# Editing a minibinder against a Nocardia methyltransferase domain

The target is a methyltransferase domain from Nocardia: MPGARFQVADAVRLGADPAAAAELGAFDTIVDSALFHIFREDPGTRAAYVRSLHALCVPGGLVHVLALSDIDPGFGPRISDRLLRESFDAGWELEDLRPASYRGRVTPVVADQVAGLHVAENGTVETAAWLARVRRV

The starting binder is: MKIVLLEEGGEVDEDLNPIIKQPFNPYLKVDEDGGVVLELDSEELEEIARKQVTEEQKKKIKELKKSPGFAYIFEFD

In silico complex, binder last:
Amino acid sequence: MPGARFQVADAVRLGADPAAAAELGAFDTIVDSALFHIFREDPGTRAAYVRSLHALCVPGGLVHVLALSDIDPGFGPRISDRLLRESFDAGWELEDLRPASYRGRVTPVVADQVAGLHVAENGTVETAAWLARVRRV
Amino acid sequence: MKIVLLEEGGEVDEDLNPIIKQPFNPYLKVDEDGGVVLELDSEELEEIARKQVTEEQKKKIKELKKSPGFAYIFEFD
């Protein structure tokens, strides 16, 4: 069986809390699954989050970001591809940025936001996303 | 190779077990060339979290719900 360990943390504060970052460890690959985009309207918090990713990612390691796209109408905090390019600047090299699909479960919190969208039989909704691959330098 | 998955935190069921709302994109592959594929969907991730979440972590979840950076974190060997 694949081994996985569950944790909870404030991902924004890890870059400024060396003890917390060291406790988690350093990673060859980080997958951001629809977390980055919640900082769309807060440049300071967004920068702190990217610094946290930098602290968690080994030199030469990778971060993959799946985020909601502003190409089409949808739900949630949709972002431009420019925001991804600008946010992963110093200390990173953007290797790929492409359109992708986001699939999310419809929960009670978002039920009204997706009322006009097609909900699949398994209770998911699909909308436009960005998929970025950035390398830590 | 150490991999970590970061998900938006905050959602819980009535017993304060984490709810994982996003299926992971199936086109990401982990391979020798640096691609990443996690073959777990949100239901599998949710089951992992439900089995492992402690009462101490549930207390942390209540505090972290007000934090803009609250995340559910999955580390893979």
């Amino acid at each position: 069986m694949p081994g996985a360990r569950f944790q909870v943390a404030d991902a924004v504060r890890l870059g400024a809390d060396p003890a917390a970052a060291a406790e988690l460890g350093a990673f060859d690959t980080i997958v951001d699954s629809a977390l980055f985009h919640i900082f769309r309207e807060d440049p300071g918090t967004r920068a702190a989050y990217v610094r946290s990713l930098h602290a968690l990612c080994v030199p030469g390691g990778l971060v993959h970001v799946l985020a909601l796209s502003d190409i089409d109408p949808g739900f949630g905090p949709r972002i431009s591809d420019r925001l991804l390019r600008e946010s992963f600047d110093a200390g990173w090299e953007l290797e790929d940025l492409r359109p992708a699909s986001y699939r999310g479960r419809v929960t009670p919190v978002v039920a009204d936001q997706v009322a006009g969208l097609h909900v699949a039989e398994n209770g998911t909704v699909e909308t436009a996303a960005w998929l970025a691959r950035v390398r830590r330098v | 190779m150490k991999i970590v998955l970061l998900e938006e935190g905050g959602e819980v069921d009535e017993d304060l077990n984490p709810i994982i709302k996003q299926p992971f994109n199936p086109y990401l592959k982990v391979d020798e060339d640096g691609g990443v594929v996690l073959e777990l969907d949100s239901e599998e991730l949710e089951e992992i979290a439900r089995k492992q979440v402690t009462e101490e972590q549930k207390k942390k979840i209540k505090e972290l719900k007000k934090s803009p950076g609250f995340a559910y974190i999955f580390e893979f060997d």

All structures and binding changes here are computed, not measured in the lab.

## 1. Weaker or stronger: the binder with I3V/E8Q/Q52N/Q57N?

Neither, by prediction, so the starting binder remains the template, the best design so far. The shorter helix residue N52 loses hydrogen bonds to the backbone of target A4 and F6. Binder N57 gains one to target Q7, and binder Q8 reaches target L35, perhaps compensating.

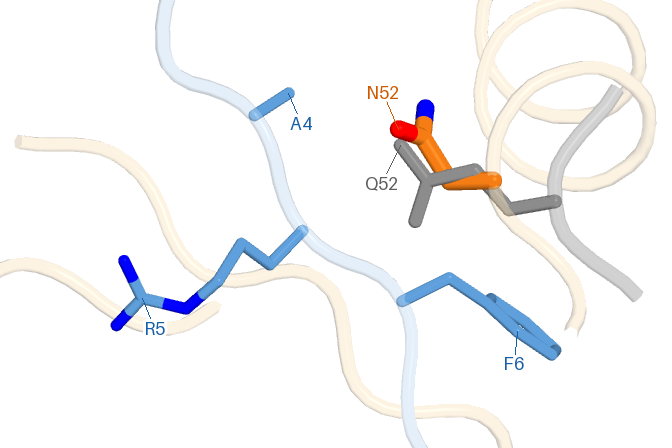
Q52N beside target A4, R5 and F6, with the old side chain gray, the new one orange and target residues blue. Throughout, dashed lines are the polar contacts of just the one model drawn; only those that persist from model to model count as bonds in the text.

## 2. Would V4I/E7P/I20L/P23Y be considered affinity-maturing?

No, predicted affinity erodes. The binder's first strand loses its backbone pairing between position 4 and target T29 and V31, and loop residue L20 leaves target R105. Proline cannot donate a backbone hydrogen bond, so E7P may disturb that strand.

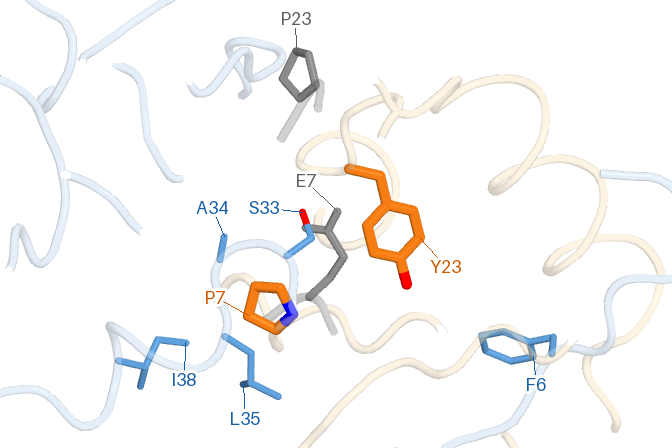
P23Y and E7P near target F6, S33, A34, L35 and I38, with the old binder overlaid on the new pose.

## 3. Which word fits E8D/K21L/F70L/E75L binding: stronger or weaker?

Weaker by far, as predicted, with no reliable pose. In the template, E75 in the binder's fourth strand forms a salt bridge with target R5. Leucine cannot, though the other edits may also contribute.

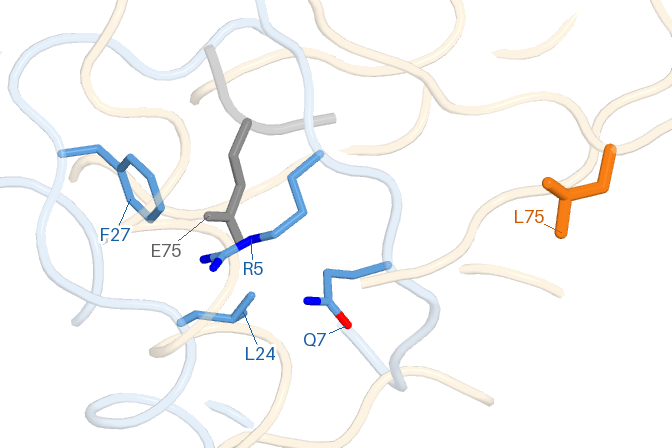
E75L overlaid on the earlier pose, beside target R5, Q7, L24 and F27.

## 4. Would V4A/P23D/L38F/Y72F make a stronger or a weaker candidate?

Neither; it is modelled as equivalent. Binder A4 loses contact with target I30 but keeps its strand pairing, and binder D23 adds a backbone bond to target R103. Binder F72 still lies against target F6 and V8, suggesting the tyrosine hydroxyl is dispensable.

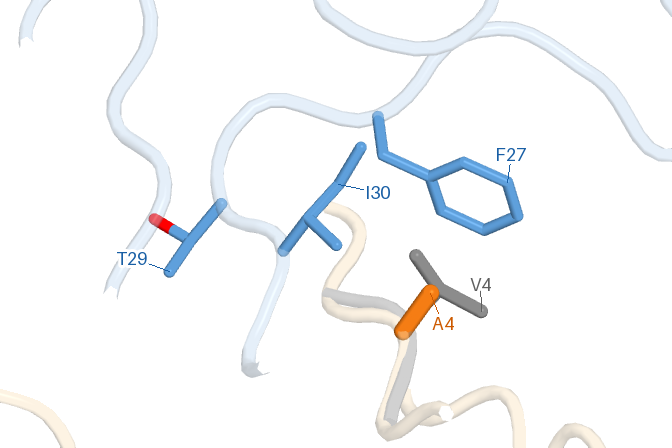
V4A beside target F27, T29 and I30.

## 5. Is V4I/I20V/I48M/F74D deleterious to binding?

Yes, severely in the prediction, which finds no dependable pose. F74D puts a charge where the binder's ring rested on target F6, probably a poor match. V4I and I20V also alter positions that hydrogen-bond to the target through their backbone.

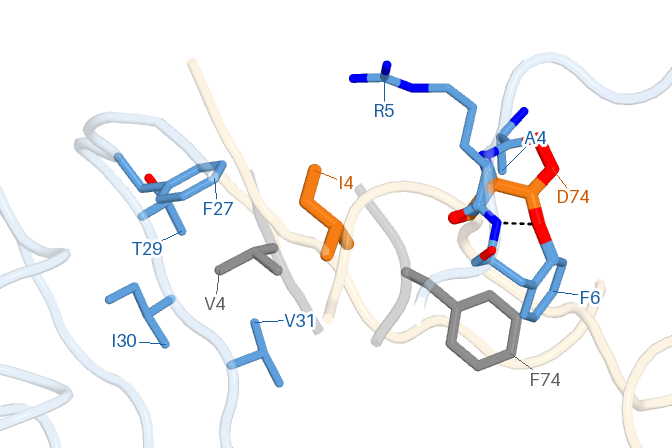
V4I and F74D near target A4, R5, F6, F27, T29, I30 and V31.

## 6. Should M1F/L28F/I48V/F74M be considered a gain-of-binding variant?

No, predicted binding is about level. Binder M74 still covers target F6 and also reaches A4, while binder F28 trades target L131 for V31 and L66. These surfaces seem to accept different nonpolar shapes.

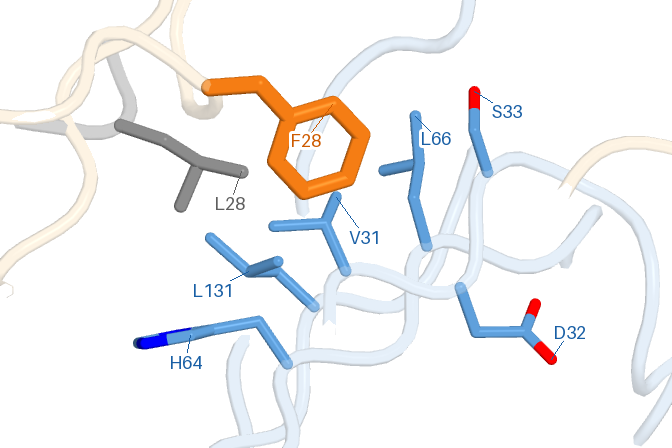
L28F among target V31, D32, S33, H64, L66 and L131.

## 7. Weaker or stronger: the binder with P23V/A49E/L64F/A71E?

Much weaker, by prediction, and the pose is uncertain. In the template, binder A49 touches target F6, and binder A71 pairs with target A9. Charged glutamates may fit badly at these small nonpolar sites.

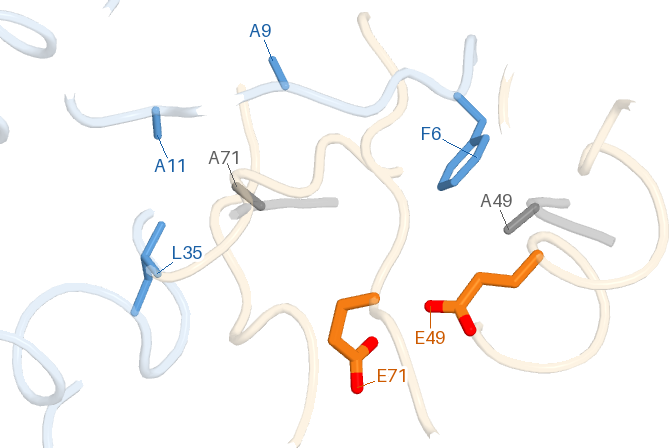
A71E and A49E overlaid on the earlier pose, near target F6, A9, A11 and L35.

## 8. Would I3Y/I19A/K60F/E75D mature affinity?

No, predicted affinity falls sharply and no trustworthy pose emerges. Binder D75 keeps its charge but may be too short to reach target R5. Bulky rings also replace side chains touching target T29 and V8, so the cause is unresolved.

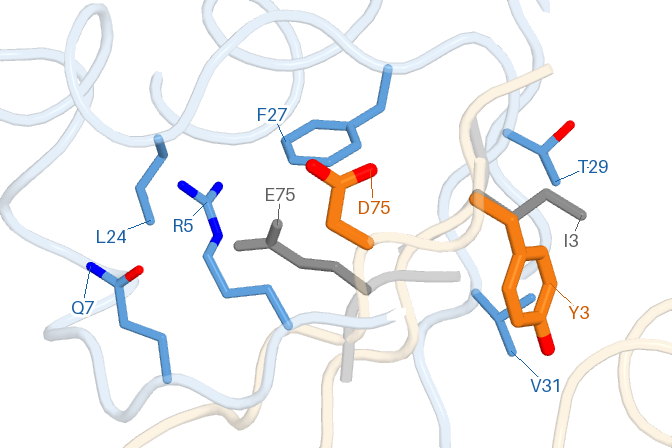
E75D and I3Y near target R5, Q7, L24, F27, T29 and V31.

## 9. Is binding with S42Y/I48W/Q52L/I73F better called stronger or weaker?

Neither; the prediction is about equal. Binder F73 keeps its strand pairing and extends to target A11 and L14, while binder Y42 meets target R105. Binder L52 cannot make glutamine's side-chain hydrogen bonds, which may offset the added packing.

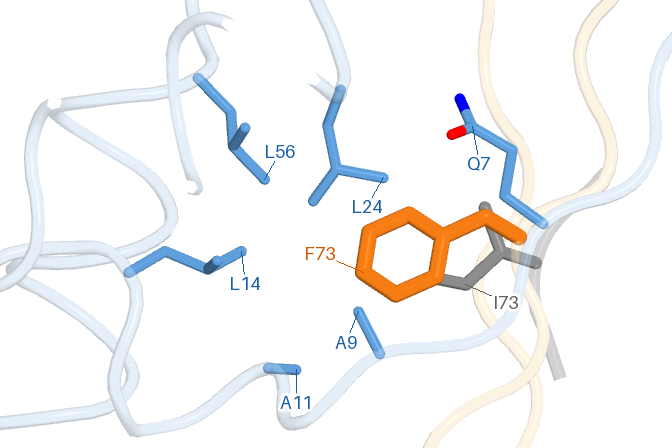
I73F among target Q7, A9, A11, L14, L24 and L56.

## 10. Would P23W/V36T/P68W/F74M be a stronger or a weaker candidate?

Far weaker, the prediction suggests, with no credible pose. F74M was tolerated in trial 6, so suspicion falls on the tryptophans replacing loop prolines, or on polar threonine where binder V36 touched target T29 and H64.

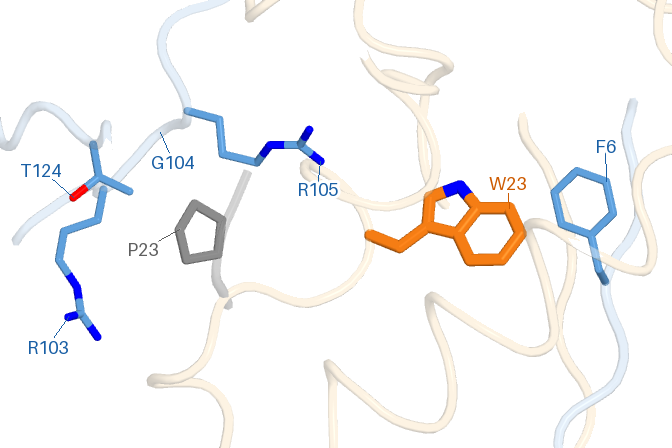
P23W overlaid on the earlier pose, near target F6, R103, G104, R105 and T124.

## 11. Does E11L/F70A/I73F/F74S harm binding?

Yes, it is predicted to. Binder L11 loses the hydrogen bond to target T107, and the small binder residues A70 and S74 give up packing against target V8 and F6. Binder F73 repeats its wider contacts from trial 9, apparently without making up the loss.

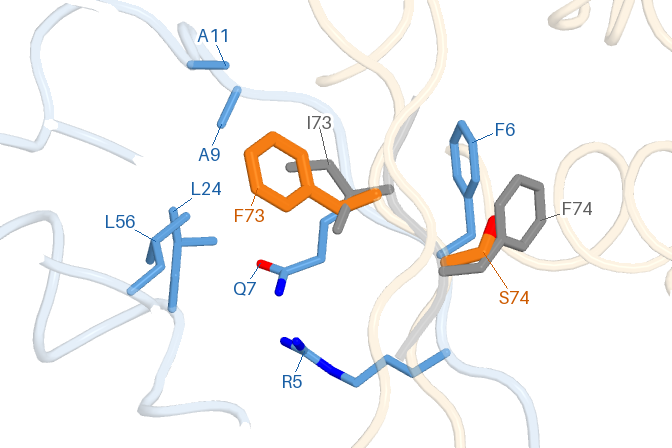
I73F and F74S near target R5, F6, Q7, A9, A11, L24 and L56.

## 12. Is K2R/I3T/V4L/Q57S a gain-of-binding variant?

Yes, it gains predicted binding and becomes the template. Binder R2 keeps the first strand's pairing and adds hydrogen bonds to the backbone of target L24 and A26, which suits arginine's long, donor-rich side chain. Binder T3 and L4 preserve the old contacts. Arginine is a plausible contributor, but is not tested alone.

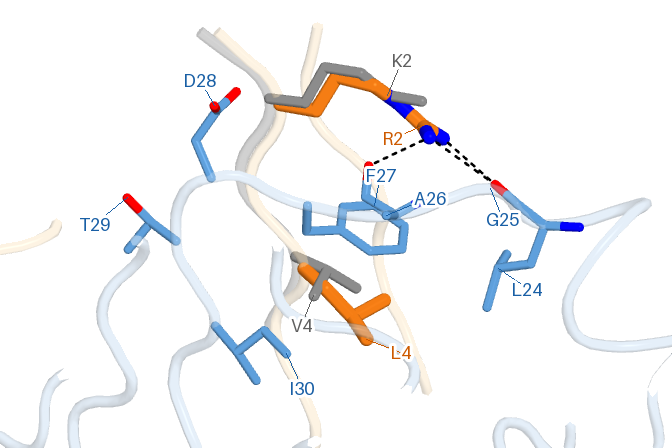
K2R and V4L beside target L24, G25, A26, F27, D28, T29 and I30.

## 13. Weaker or stronger: the binder with R2Y/E11A/I61V/F76L?

Weaker than the new template, by prediction. Binder Y2 loses arginine's bonds to target L24 and A26, binder A11 lets go of target T107 and V109, and binder L76 no longer reaches target M1. Any of these losses could matter.

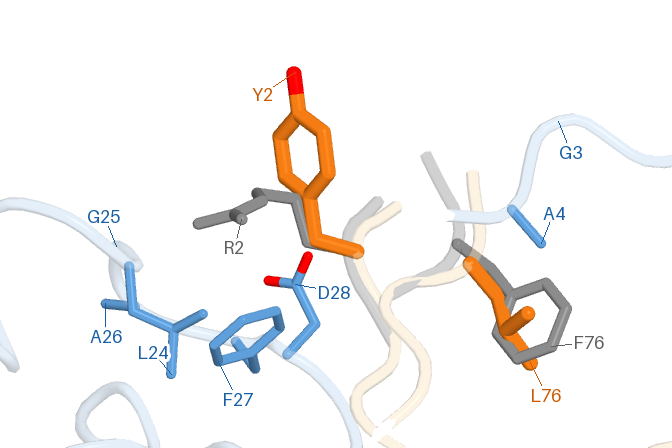
R2Y and F76L near target G3, A4, L24, G25, A26, F27 and D28.

## 14. Would L38F/S42Q/K60Y/E75R count as affinity-maturing?

No, computed affinity declines. Binder R75 keeps its backbone pairing but loses the hydrogen bond to target Q7 and places a positive charge beside target R5, making repulsion likely. Binder L64 also slips off target V8 and A9.

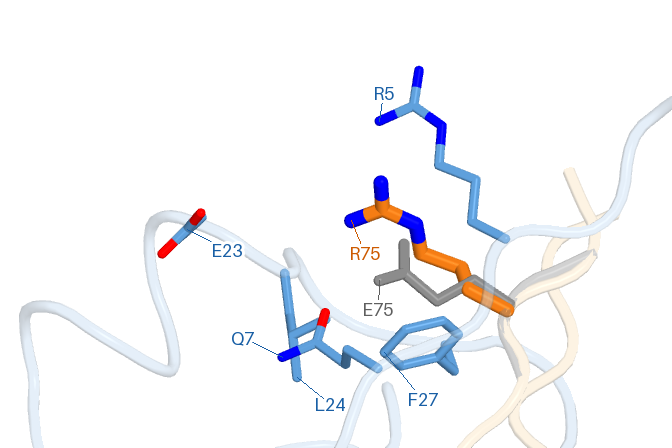
E75R beside target R5, Q7, E23, L24 and F27.

## 15. Which describes A49E/G69R/F70Y/A71G binding: stronger or weaker?

Weaker, by a large predicted margin. Binder R69 gains a salt bridge to target D10 but loses glycine's backbone bond to target A11, and binder Y70 only grazes target V8. The turn into the fourth strand may need glycine's flexibility, though A49E also appeared in trial 7's steep drop.

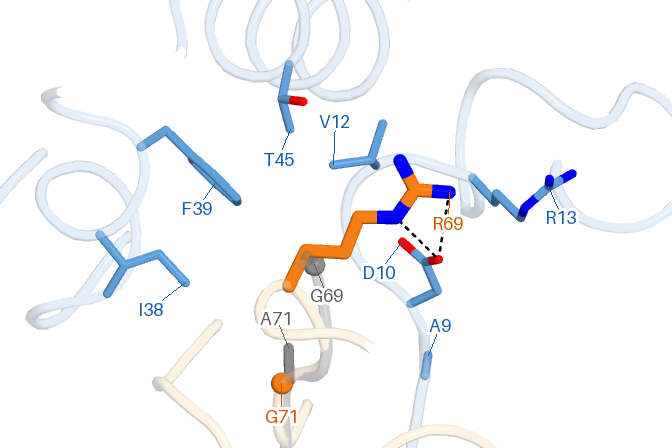
G69R and A71G near target A9, D10, V12, R13, I38, F39 and T45.

## 16. Would E8A/F24L/I61F/A71S make a stronger or a weaker candidate?

Weaker, according to the prediction. Binder A8 largely loses contact with target I38, and binder L24 trades target R103 for T124. Binder S71 adds a hydrogen bond to the backbone of target A9, but the lost packing may outweigh it.

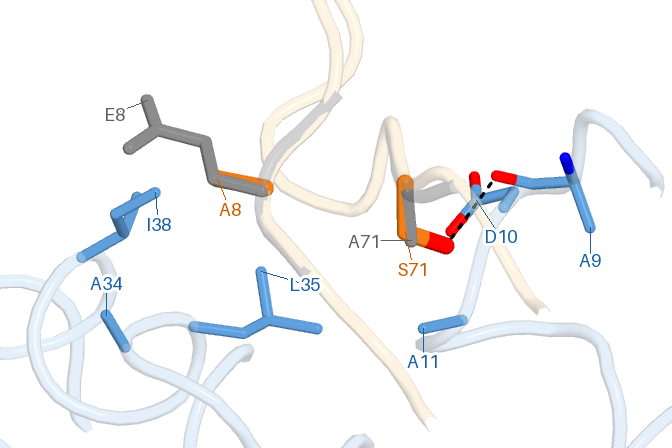
A71S and E8A near target A9, D10, A11, A34, L35 and I38.

## 17. Is M1S/Q22A/F24Q/P26L deleterious to binding?

No, it is predicted to be advantageous and becomes the template. Binder Q24 pairs its backbone with target R103, lies against T124 and hydrogen-bonds to N122, so a polar amide seems to suit this loop site. Binder A22 loses a bond to target S33 while binder E7 regains one. No edit can be credited alone.

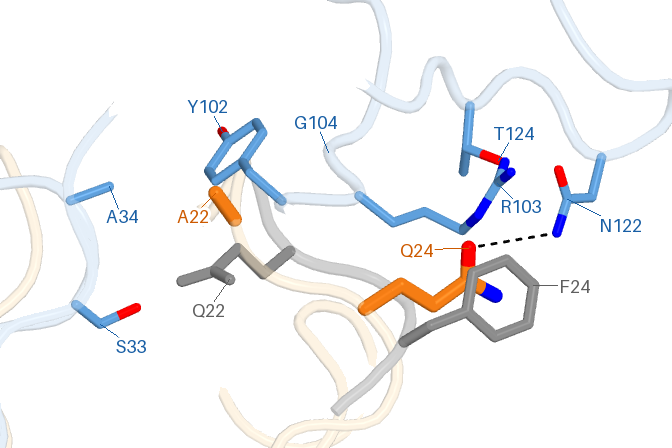
Q22A and F24Q near target S33, A34, Y102, R103, G104, N122 and T124.

## 18. Does S1R/E8M/I20Q/I61W gain binding?

No, it loses predicted binding. Binder M8 still touches target I38, but binder Q20 loses the hold on target R105, and bulky W61 in the binder's second helix scarcely meets target V8. Binder E11 also loses its bond to target T107, suggesting a shifted loop.

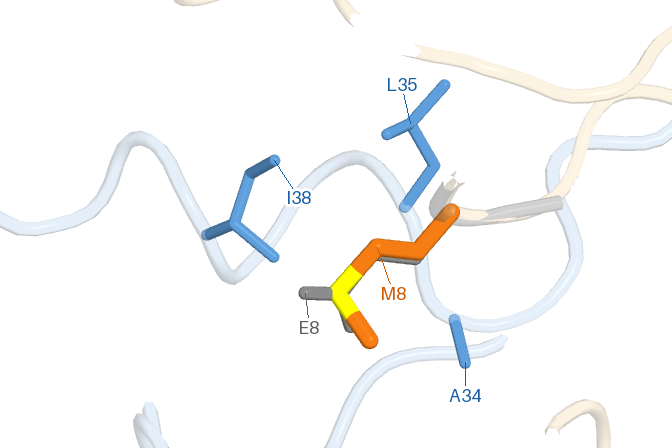
E8M beside target A34, L35 and I38.

## 19. Weaker or stronger: the binder with I20Q/A22I/P23Q/G69V?

Far weaker, by prediction. Binder Q23 now bonds to target R105 in place of position 20, and binder Q24 loses its pairing with target R103, suggesting the loop has slipped. Binder V69 keeps its bond to target A11 and adds packing, so its contacts do not explain the drop.

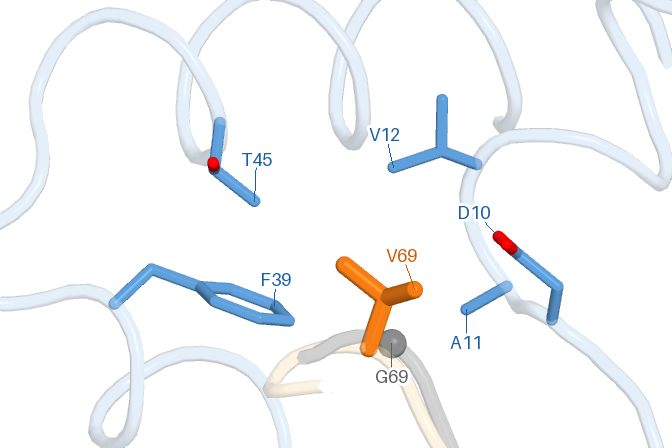
G69V beside target D10, A11, V12, F39 and T45.

## What does this target want from a binder?

The best design comes from trial 17 and also carries trial 12's edits. It is predicted to bind far better than the start, with a confidently modelled interface: SRTLLLEEGGEVDEDLNPIIKAPQNLYLKVDEDGGVVLELDSEELEEIARKQVTEESKKKIKELKKSPGFAYIFEFD

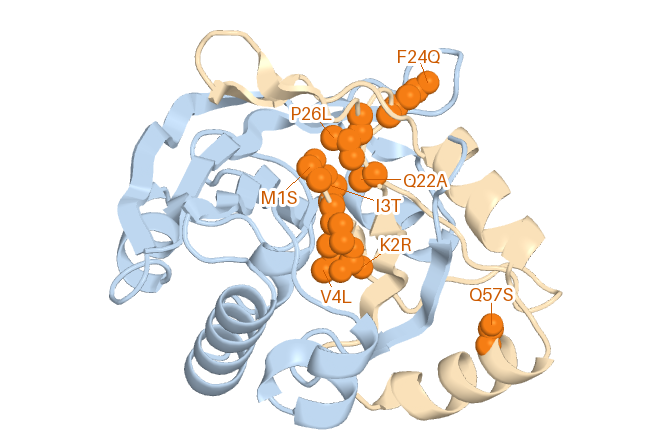
The final complex, with the target pale blue, the binder pale orange and side chains changed from the start as orange spheres.

The predictions favor backbone pairing along several stretches: binder 2–6 with target D28–S33, binder 69–75 with target R5–A11, and binder 20–24 with target R103 and R105.

They favor nonpolar cover for target F6 and V8, from binder A49, I61, L64, F70, an aromatic residue at 72 and phenylalanine or methionine at 74. At the polar sites they favor binder R2 for the backbone of target L24 and A26, E11 for target T107, Q24 for target N122 and E75 for target R5.

They argue against charged or small polar residues at binder 49 and 74, proline in the first strand, and replacing binder I20, G69 or E75. Added contacts alone do not ensure better predicted binding. Because edits always came in groups, each preference remains an inference.